Q: The target is NIF system FeS cluster assembly NifU N-terminal domain-containing protein.

Target sequence: MKLDSMYQEVILDHYKNPHGRGLRDGDAEVHHVNPTCGDEITLRVKYDGSTISDVSYEGQGCSISQASASVLNDLLVGKDLAQAQRIQETFLELMQSKGRIEPDDAMEEVLEDAVAFAGVSKYPARVKCALLSWMAWKDATAQALDGADAEKETTA

Starting minibinder sequence: SRVRREAERILREVEEGARTIKDPEERARHVERKAYLALRMMRENEGNPEDYEIARKAFYRALRVFYRLFLAYKRAKAAQ

Predicted starting complex, target first:
């Protein structure tokens, strides 16, 4: 039985049929480059209160980085910030596991399609590809929150 | 539609096999085969967004059932 081969098909599906690709208006925009492989992403995030109302992106790179951005869009759009941070922390934990974590039912419930990346954690260079969009989202969120605080403080 | 009817049939067979097949290996392999059928249907319908999404949902649901049954099979094998 070949669970890993089916996870590769999930990654390929998200690579070929990306969710959320195409830049749309947002509250913040960032551009990140993975210096190891040259993968790059431009990512925008939009909030409605504390809820992520949209994540959009464009980029170039390997199938891992592009599939990860698609999965991020599926997981985070519609979540509040606290939920999204827990999801990101769980994915980071999986990616840092060096292949030593086999996702259980609880982790699969949190990460959904992202559990397909469990095998990627064995390869340090590929881990950076998988994390590119997530670090971009974290950065864009920080900028969106800083912008919201500055705007509120300067109330016109 | 034809894809929706086939996806529904695949998922019924997943559920029935998971419930009724007692041997852990046979049960996991049954659901594995159904997940591959849904994957094939997904690939065959890449040009039709509505049918593709129906097939994709069936594949992802079957895969989640297979994952649980695969873990149960591994535990049963390790106990022998």
């Amino acid at each position: 039985m070949k669970l890993d081969s089916m996870y590769q098909e999930v990654i390929l599906d998200h690579y070929k049929n990306p969710h959320g690709r195409g830049l749309r208006d947002g509250d913040a925009e960032v551009h990140h480059v993975n210096p190891t492989c040259g993968d790059e992403i431009t990512l925008r995030v939009k909030y409605d209160g504390s809820t992520i109302s949209d994540v959009s992106y464009e980029g170039q790179g390997c199938s891992i980085s592009q599939a990860s951005a698609s999965v991020l869009n599926d997981l985070l759009v519609g979540k509040d910030l606290a939920q999204a941070q827990r999801i990101q922390e769980t994915f980071l934990e999986l990616m840092q596991s060096k292949g030593r974590i086999e996702p259980d039912d609880a982790m699969e419930e949190v990460l959904e399609d992202a559990v397909a990346f469990a095998g990627v954690s064995k390869y340090p260079a590929r881990v950076k590809c998988a994390l590119l969009s997530w670090m971009a989202w974290k950065d864009a969120t920080a900028q969106a929150l800083d912008g919201a605080d500055a705007e509120k403080e300067t109330t016109a | 539609s034809r894809v929706r009817r086939e996806a529904e049939r695949i998922l019924r067979e997943v559920e029935e096999g998971a419930r009724t097949i007692k041997d852990p290996e046979e049960r996991a392999r049954h659901v594995e085969r159904k997940a591959y059928l849904a994957l094939r249907m997904m690939r065959e319908n890449e040009g039709n967004p509505e049918d593709y999404e129906i097939a994709r949902k069936a594949f992802y649901r079957a895969l989640r059932v297979f994952y649980r049954l695969f873990l149960a099979y591994k535990r049963a094998k390790a106990a022998q």

A: All structures and outcomes here are computed predictions, not measurements, and real binding may differ.

Q: Can I order the binder with R43K and F66V without worrying about losing binding?

A: No, binding is predicted to drop. Lysine preserves the salt bridge to target E9. However, binder F66 rests against target M1, L3 and M6, while the smaller valine only grazes M1. Binder R29 and Y73 also leave M1, and R56 loses its bridge to target D13. Poorer hydrophobic coverage is a plausible cause.

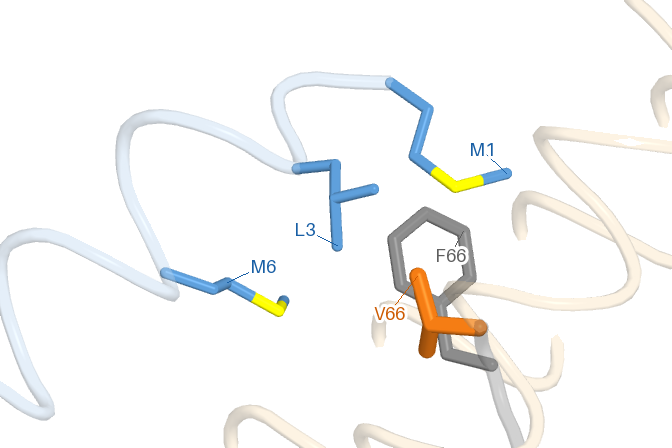
F66V beside target M1, L3 and M6, with the old side chain gray, the new one orange and target residues blue. Each close-up shows one of several predicted models, with close polar atoms joined by dashes; the text counts only contacts that most of the models share.

Q: Verdict on F59Y with R68M?

A: Detrimental, by prediction. Binder F59 only skims the target, whereas tyrosine contacts target M6 and E9 and hydrogen-bonds to the M6 backbone. Methionine at 68 keeps contact with target D105 and adds E108. Binder R56 loses its bridge to target D13, which may outweigh those gains.

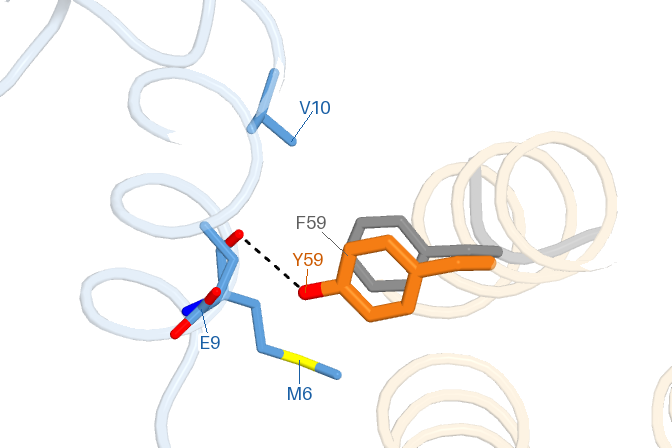
F59Y with target M6, E9 and V10.

Q: Is the A35Q, Y36M mutant likely to gain or lose affinity?

A: It is expected to lose a great deal. Binder A35 and Y36 both touch target M6, and Y36 hydrogen-bonds to target S5. The mutant cannot be placed reliably, so its contacts are unknown. Glutamine may crowd the space alanine occupies, and methionine lacks tyrosine's hydroxyl.

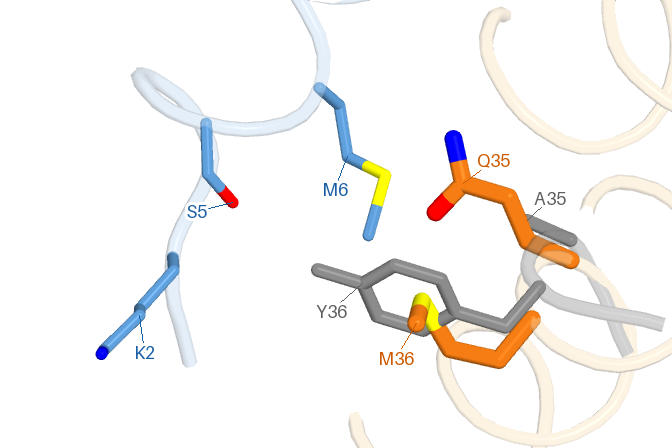
Y36M and A35Q with target K2, S5 and M6.

Q: Does A28V with R29L retain, exceed or fall short of the current lead's binding?

A: It is predicted to fall short, so the starting design remains the current lead. Both positions, on the binder's second helix, touch target M1 before and after. The contacts don't explain the decline.

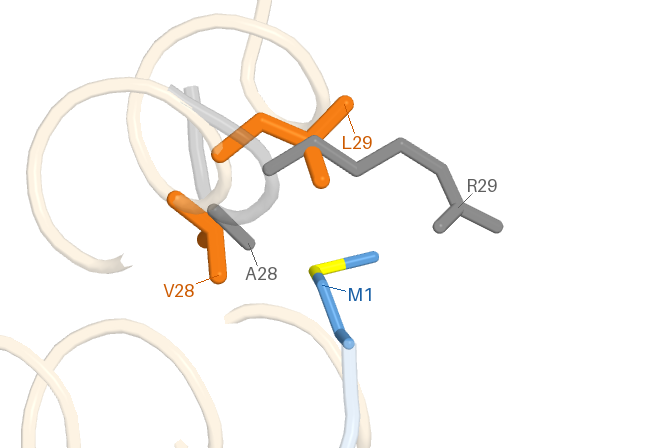
A28V and R29L with target M1.

Q: Can I order R29M with L71A and count on keeping binding?

A: No, modelled binding drops sharply, and no dependable bound arrangement emerges. In the current lead, binder R29 lies against target M1, and binder L71 against target E102. Removing a charge and shortening the leucine could each matter.

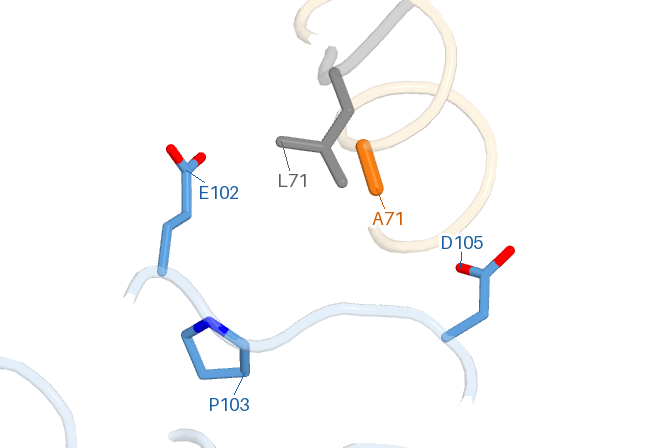
L71A with target E102, P103 and D105.

Q: What is the verdict on R43Y with F70Y?

A: Beneficial in the prediction, and both edits enter the current lead. At 43, tyrosine replaces the salt bridge to target E9 with a hydrogen bond and close packing. At 70, on the third helix, the ring stays against target M1 and L3 while gaining a hydroxyl. Binder L63 loses contact with target Y7. Tyrosine's mix of flat surface and polar tip may suit these sites, but neither edit is tested alone.

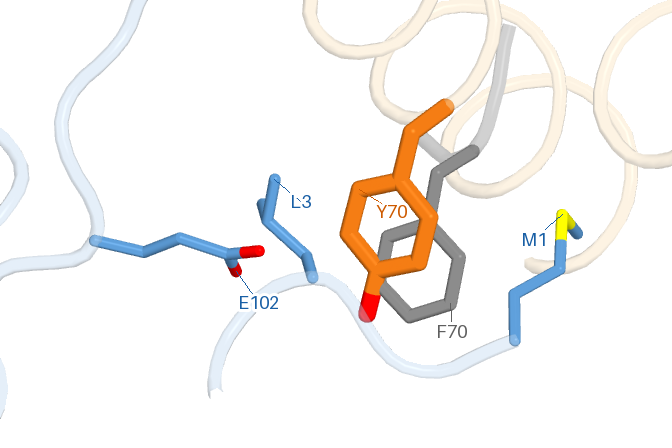
F70Y with target M1, L3 and E102.

Q: Assess whether E32Y with Y60R is likely to gain or lose affinity.

A: A loss is predicted. Tyrosine at 32 touches target M1, K2 and M6 but gives up glutamate's hydrogen bond to the K2 backbone. Arginine at 60 stays against target V10 and trades a hydrogen bond to D13 for salt bridges to D13 and D113. Binder R56 loses its own D13 bridge, so the new pairing may partly just replace an old one.

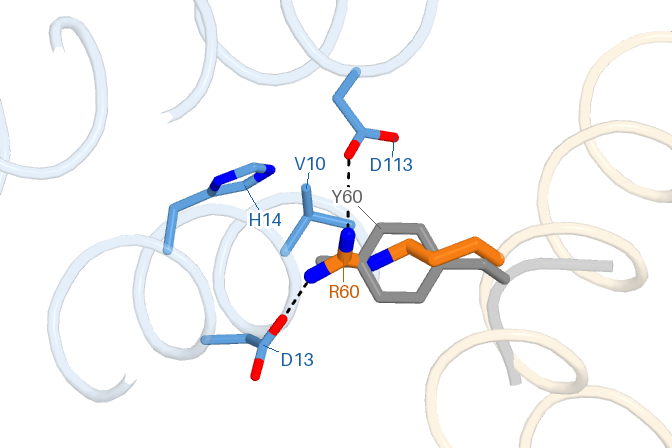
Y60R with target V10, D13, H14 and D113.

Q: How does R29G with Y43S compare with the current lead?

A: Its computed binding falls far short. Glycine retains little of arginine's contact with target M1, and serine loses tyrosine's hydrogen bond and packing with target E9. Both residues also favor helices poorly, which might loosen the binder's second helix.

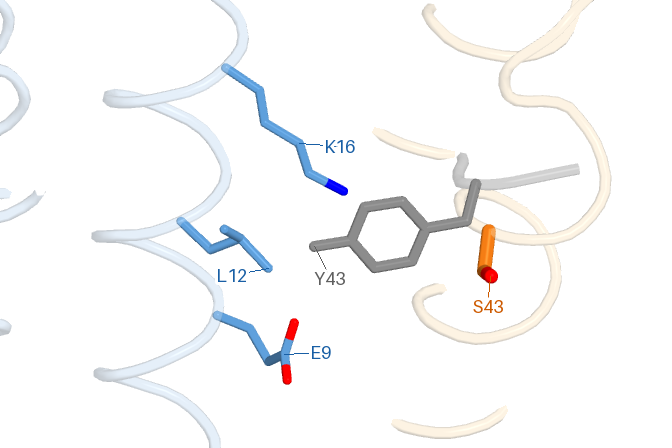
Y43S with target E9, L12 and K16.

Q: Could I order E25I with E32F without risking binding?

A: No, a large drop is expected. Binder E25 only brushes target M1, while binder E32 contacts target M1 and M6 and hydrogen-bonds to the K2 backbone. Phenylalanine's side chain cannot make that bond, but without a trustworthy placement for the mutant, the cause is uncertain.

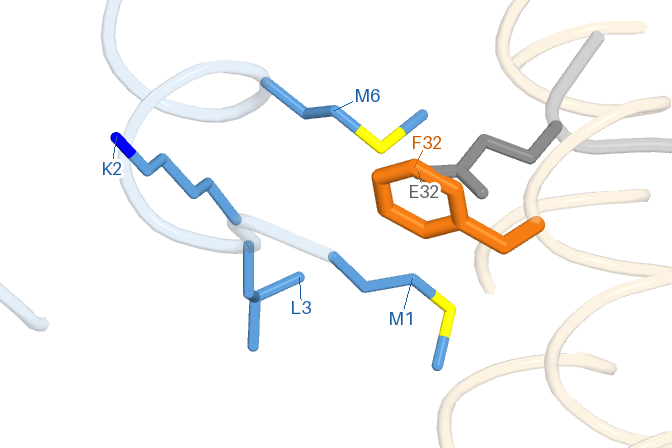
E32F with target M1, K2, L3 and M6.

Q: Verdict on E32Y with Y67R?

A: Predicted to be beneficial, so both carry forward. Arginine at 67 loses tyrosine's contact with target Y7 but keeps L3, E108 and the hydrogen bond to the P103 backbone, adding salt bridges to D105 and E108. Binder R56 gains a bridge to target D113. Position 32 keeps target M1 and M6 and again loses its K2 bond. Since E32Y also appears in a losing pair, charge matching at 67 is the likelier explanation, though unproven.

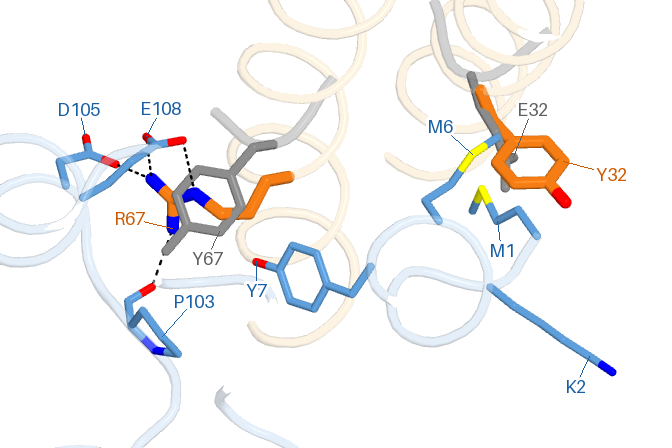
Y67R and E32Y with target M1, M6, P103, D105 and E108.

Q: Should A28I with E46Y gain or lose affinity?

A: It is modelled to lose affinity. Binder E46, in a loop, forms a salt bridge with target K16, which tyrosine can only lean against. Isoleucine at 28 still touches target M1, but binder Y70 and Y73 no longer do. Either the lost charge pair or the disturbed packing could be responsible.

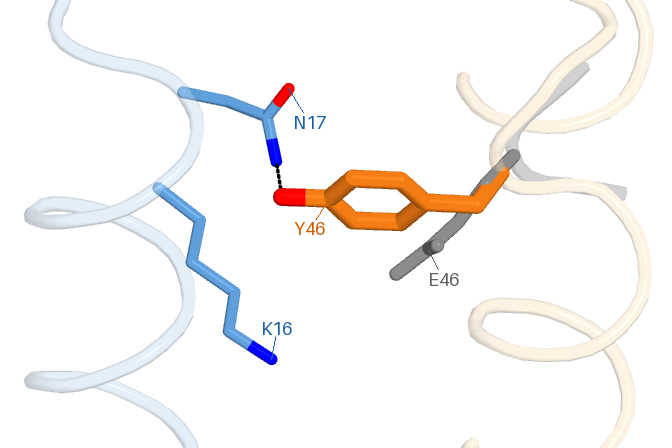
E46Y with target K16 and N17.

Q: Determine whether R56A with Y60F retains, exceeds or falls short of the current lead's binding.

A: It falls far short in the prediction. Alanine removes the salt bridges to target D13 and D113. Phenylalanine touches target V10 and D13, but loses tyrosine's D13 hydrogen bond and D113 contact. This suggests that these acidic residues need polar partners.

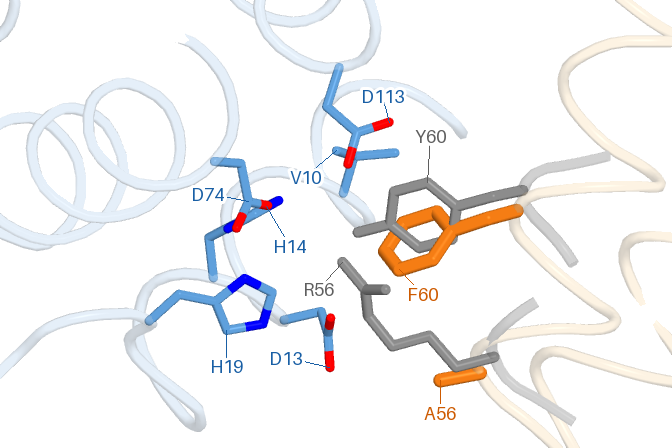
Y60F and R56A with target V10, D13, H14 and D113.

Q: Can I order F66S with L71I without sacrificing binding?

A: No, predicted binding falls steeply. Binder F66 covers target M1 and L3, whereas serine makes no lasting contact. Isoleucine at 71 gives up target E102 and hardly reaches P103. Binder Y32 gains a bond to the target's K2 backbone, apparently too little to compensate for the lost packing.

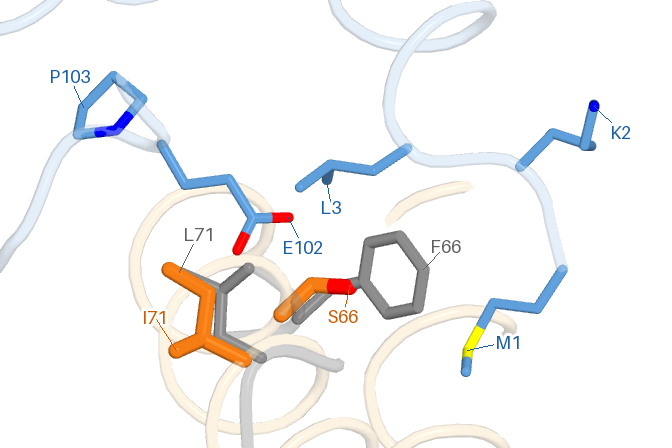
F66S and L71I with target M1, K2, L3, E102 and P103.

Q: Your verdict on R29K with Y32L?

A: Detrimental, as modelled. Lysine still meets target M1, and leucine still meets target M1 and M6. The smaller side chains may fit less closely, but the unchanged partners offer no clear explanation.

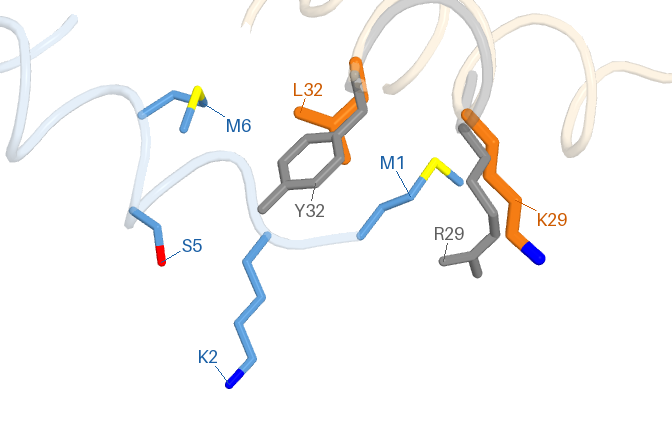
Y32L and R29K with target M1, K2, S5 and M6.

Q: Is affinity likely to rise or fall with F59N and K74N?

A: It is expected to fall greatly. In the current lead, binder F59 sits against target M6, and binder K74 pairs with target E102. Asparagine supplies neither a ring nor a charge. Both losses could matter, although the mutant's position on the target is too uncertain to tell.

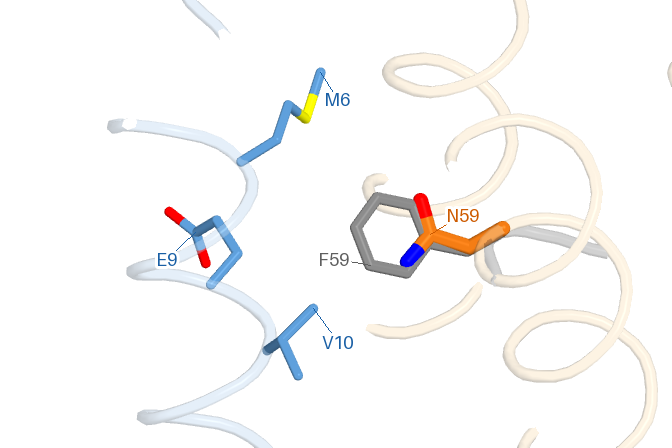
F59N, overlaid on the earlier design's pose, with target M6, E9 and V10.

Q: Does Y32H with Y60R match, exceed or trail the current lead?

A: It exceeds it in predicted binding and becomes the current lead. Histidine keeps target M1 and M6. Arginine keeps target V10 and replaces the D13 hydrogen bond with bridges to D13 and D113. Binder F66 gains target M6, and binder E46 bonds to target N17, though it nears the like-charged D13. Binder Y52, R56 and R68 lose polar links to target N17, D13 and E108, respectively. Y60R also appears in an earlier losing pair, so its value may depend on the surrounding residues, or histidine may contribute the gain.

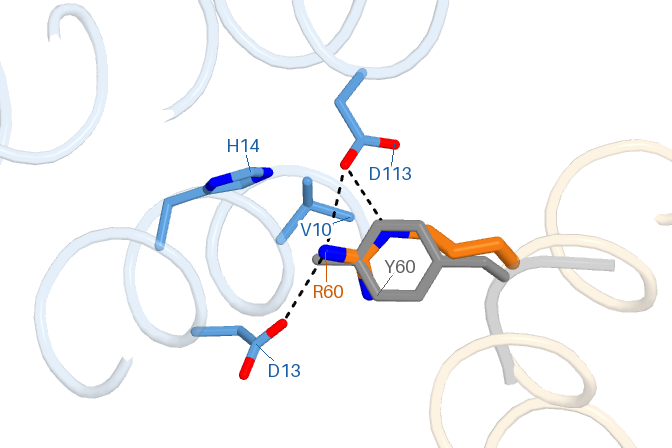
Y60R with target V10, D13, H14 and D113.

Q: Can I order Y43H with R56H and expect binding to hold?

A: No, computed binding drops heavily. Histidine at 43 loses the hydrogen bond to target E9. At 56, where arginine now makes only faint contact, histidine bonds to target D113, but binder R60 loses target V10 and its D13 bridge. The edits may therefore do harm partly through a neighbor.

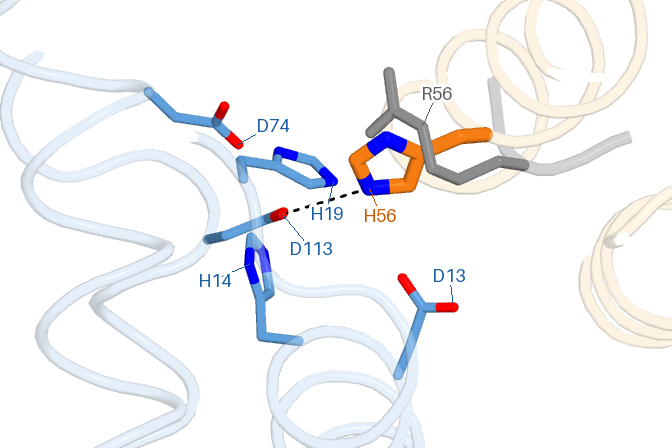
R56H with target D13, H14, H19, D74 and D113.

Q: Verdict on L71I with Y73F?

A: Neutral by prediction, and the current lead stays. Position 71 only skirts target E102 and P103 either way. Both rings at 73 touch target M1, suggesting that the hydroxyl is dispensable. Binder R64 loses its bridge to target E108 without an evident net cost.

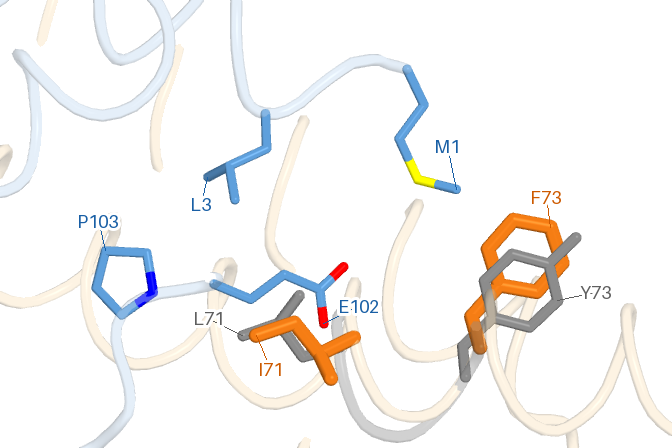
L71I and Y73F with target M1, L3, E102 and P103.

Q: Is Y43T with F66M likely to gain or lose affinity?

A: Likely neither. Predicted affinity holds, and the edits are not carried forward. Threonine loses the bond to target E9. Methionine keeps target K2 and M6 but releases M1 and L3, and binder A28, R29 and H32 also leave M1. New contacts from binder H32, Y70 and L71 to target K2, E102 and D104, respectively, may compensate.

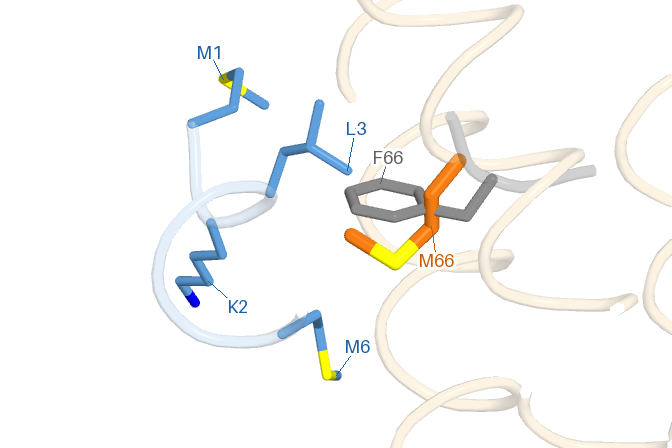
F66M with target M1, K2, L3 and M6.

Q: Which design comes out best overall?

A: The one carrying E32H, R43Y, Y60R, Y67R and F70Y. It is predicted to bind far better than the start, with a confidently modelled interface.

Its sequence: SRVRREAERILREVEEGARTIKDPEERARHVHRKAYLALRMMYENEGNPEDYEIARKAFRRALRVFRRLYLAYKRAKAAQ

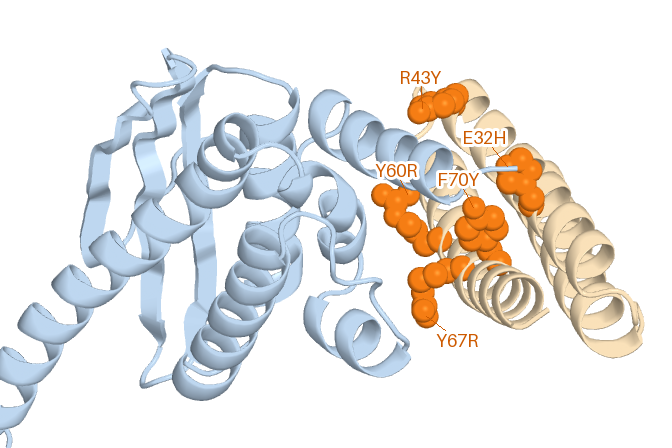
The whole final complex, with the target pale blue, the binder pale orange and side chains that differ from the start as orange spheres.

Q: What does this target want from a binder?

A: The predictions favor nonpolar cover for target M1, L3 and M6, supplied by rings at binder 32, 36, 59, 66, 70 and 73, along with L63. Position 66 seems to need hydrophobic bulk: methionine is tolerated, while valine and serine appear in losing mutants.

They also favor positive charge facing the target's acids, with binder R60 at target D13 and D113, and binder R64 and R67 at the D105 and E108 patch. Binder Y43, E46 and Y52 add polar links to target E9, K16 and D13, respectively, although the Y43 bond appears replaceable.

They discourage stripping polar groups from binder 56 and 60, enlarging A28, or replacing R29, R56 or F59. Because the edits come in pairs, these preferences are inferences, and each new contact is best weighed against those its neighbors lose.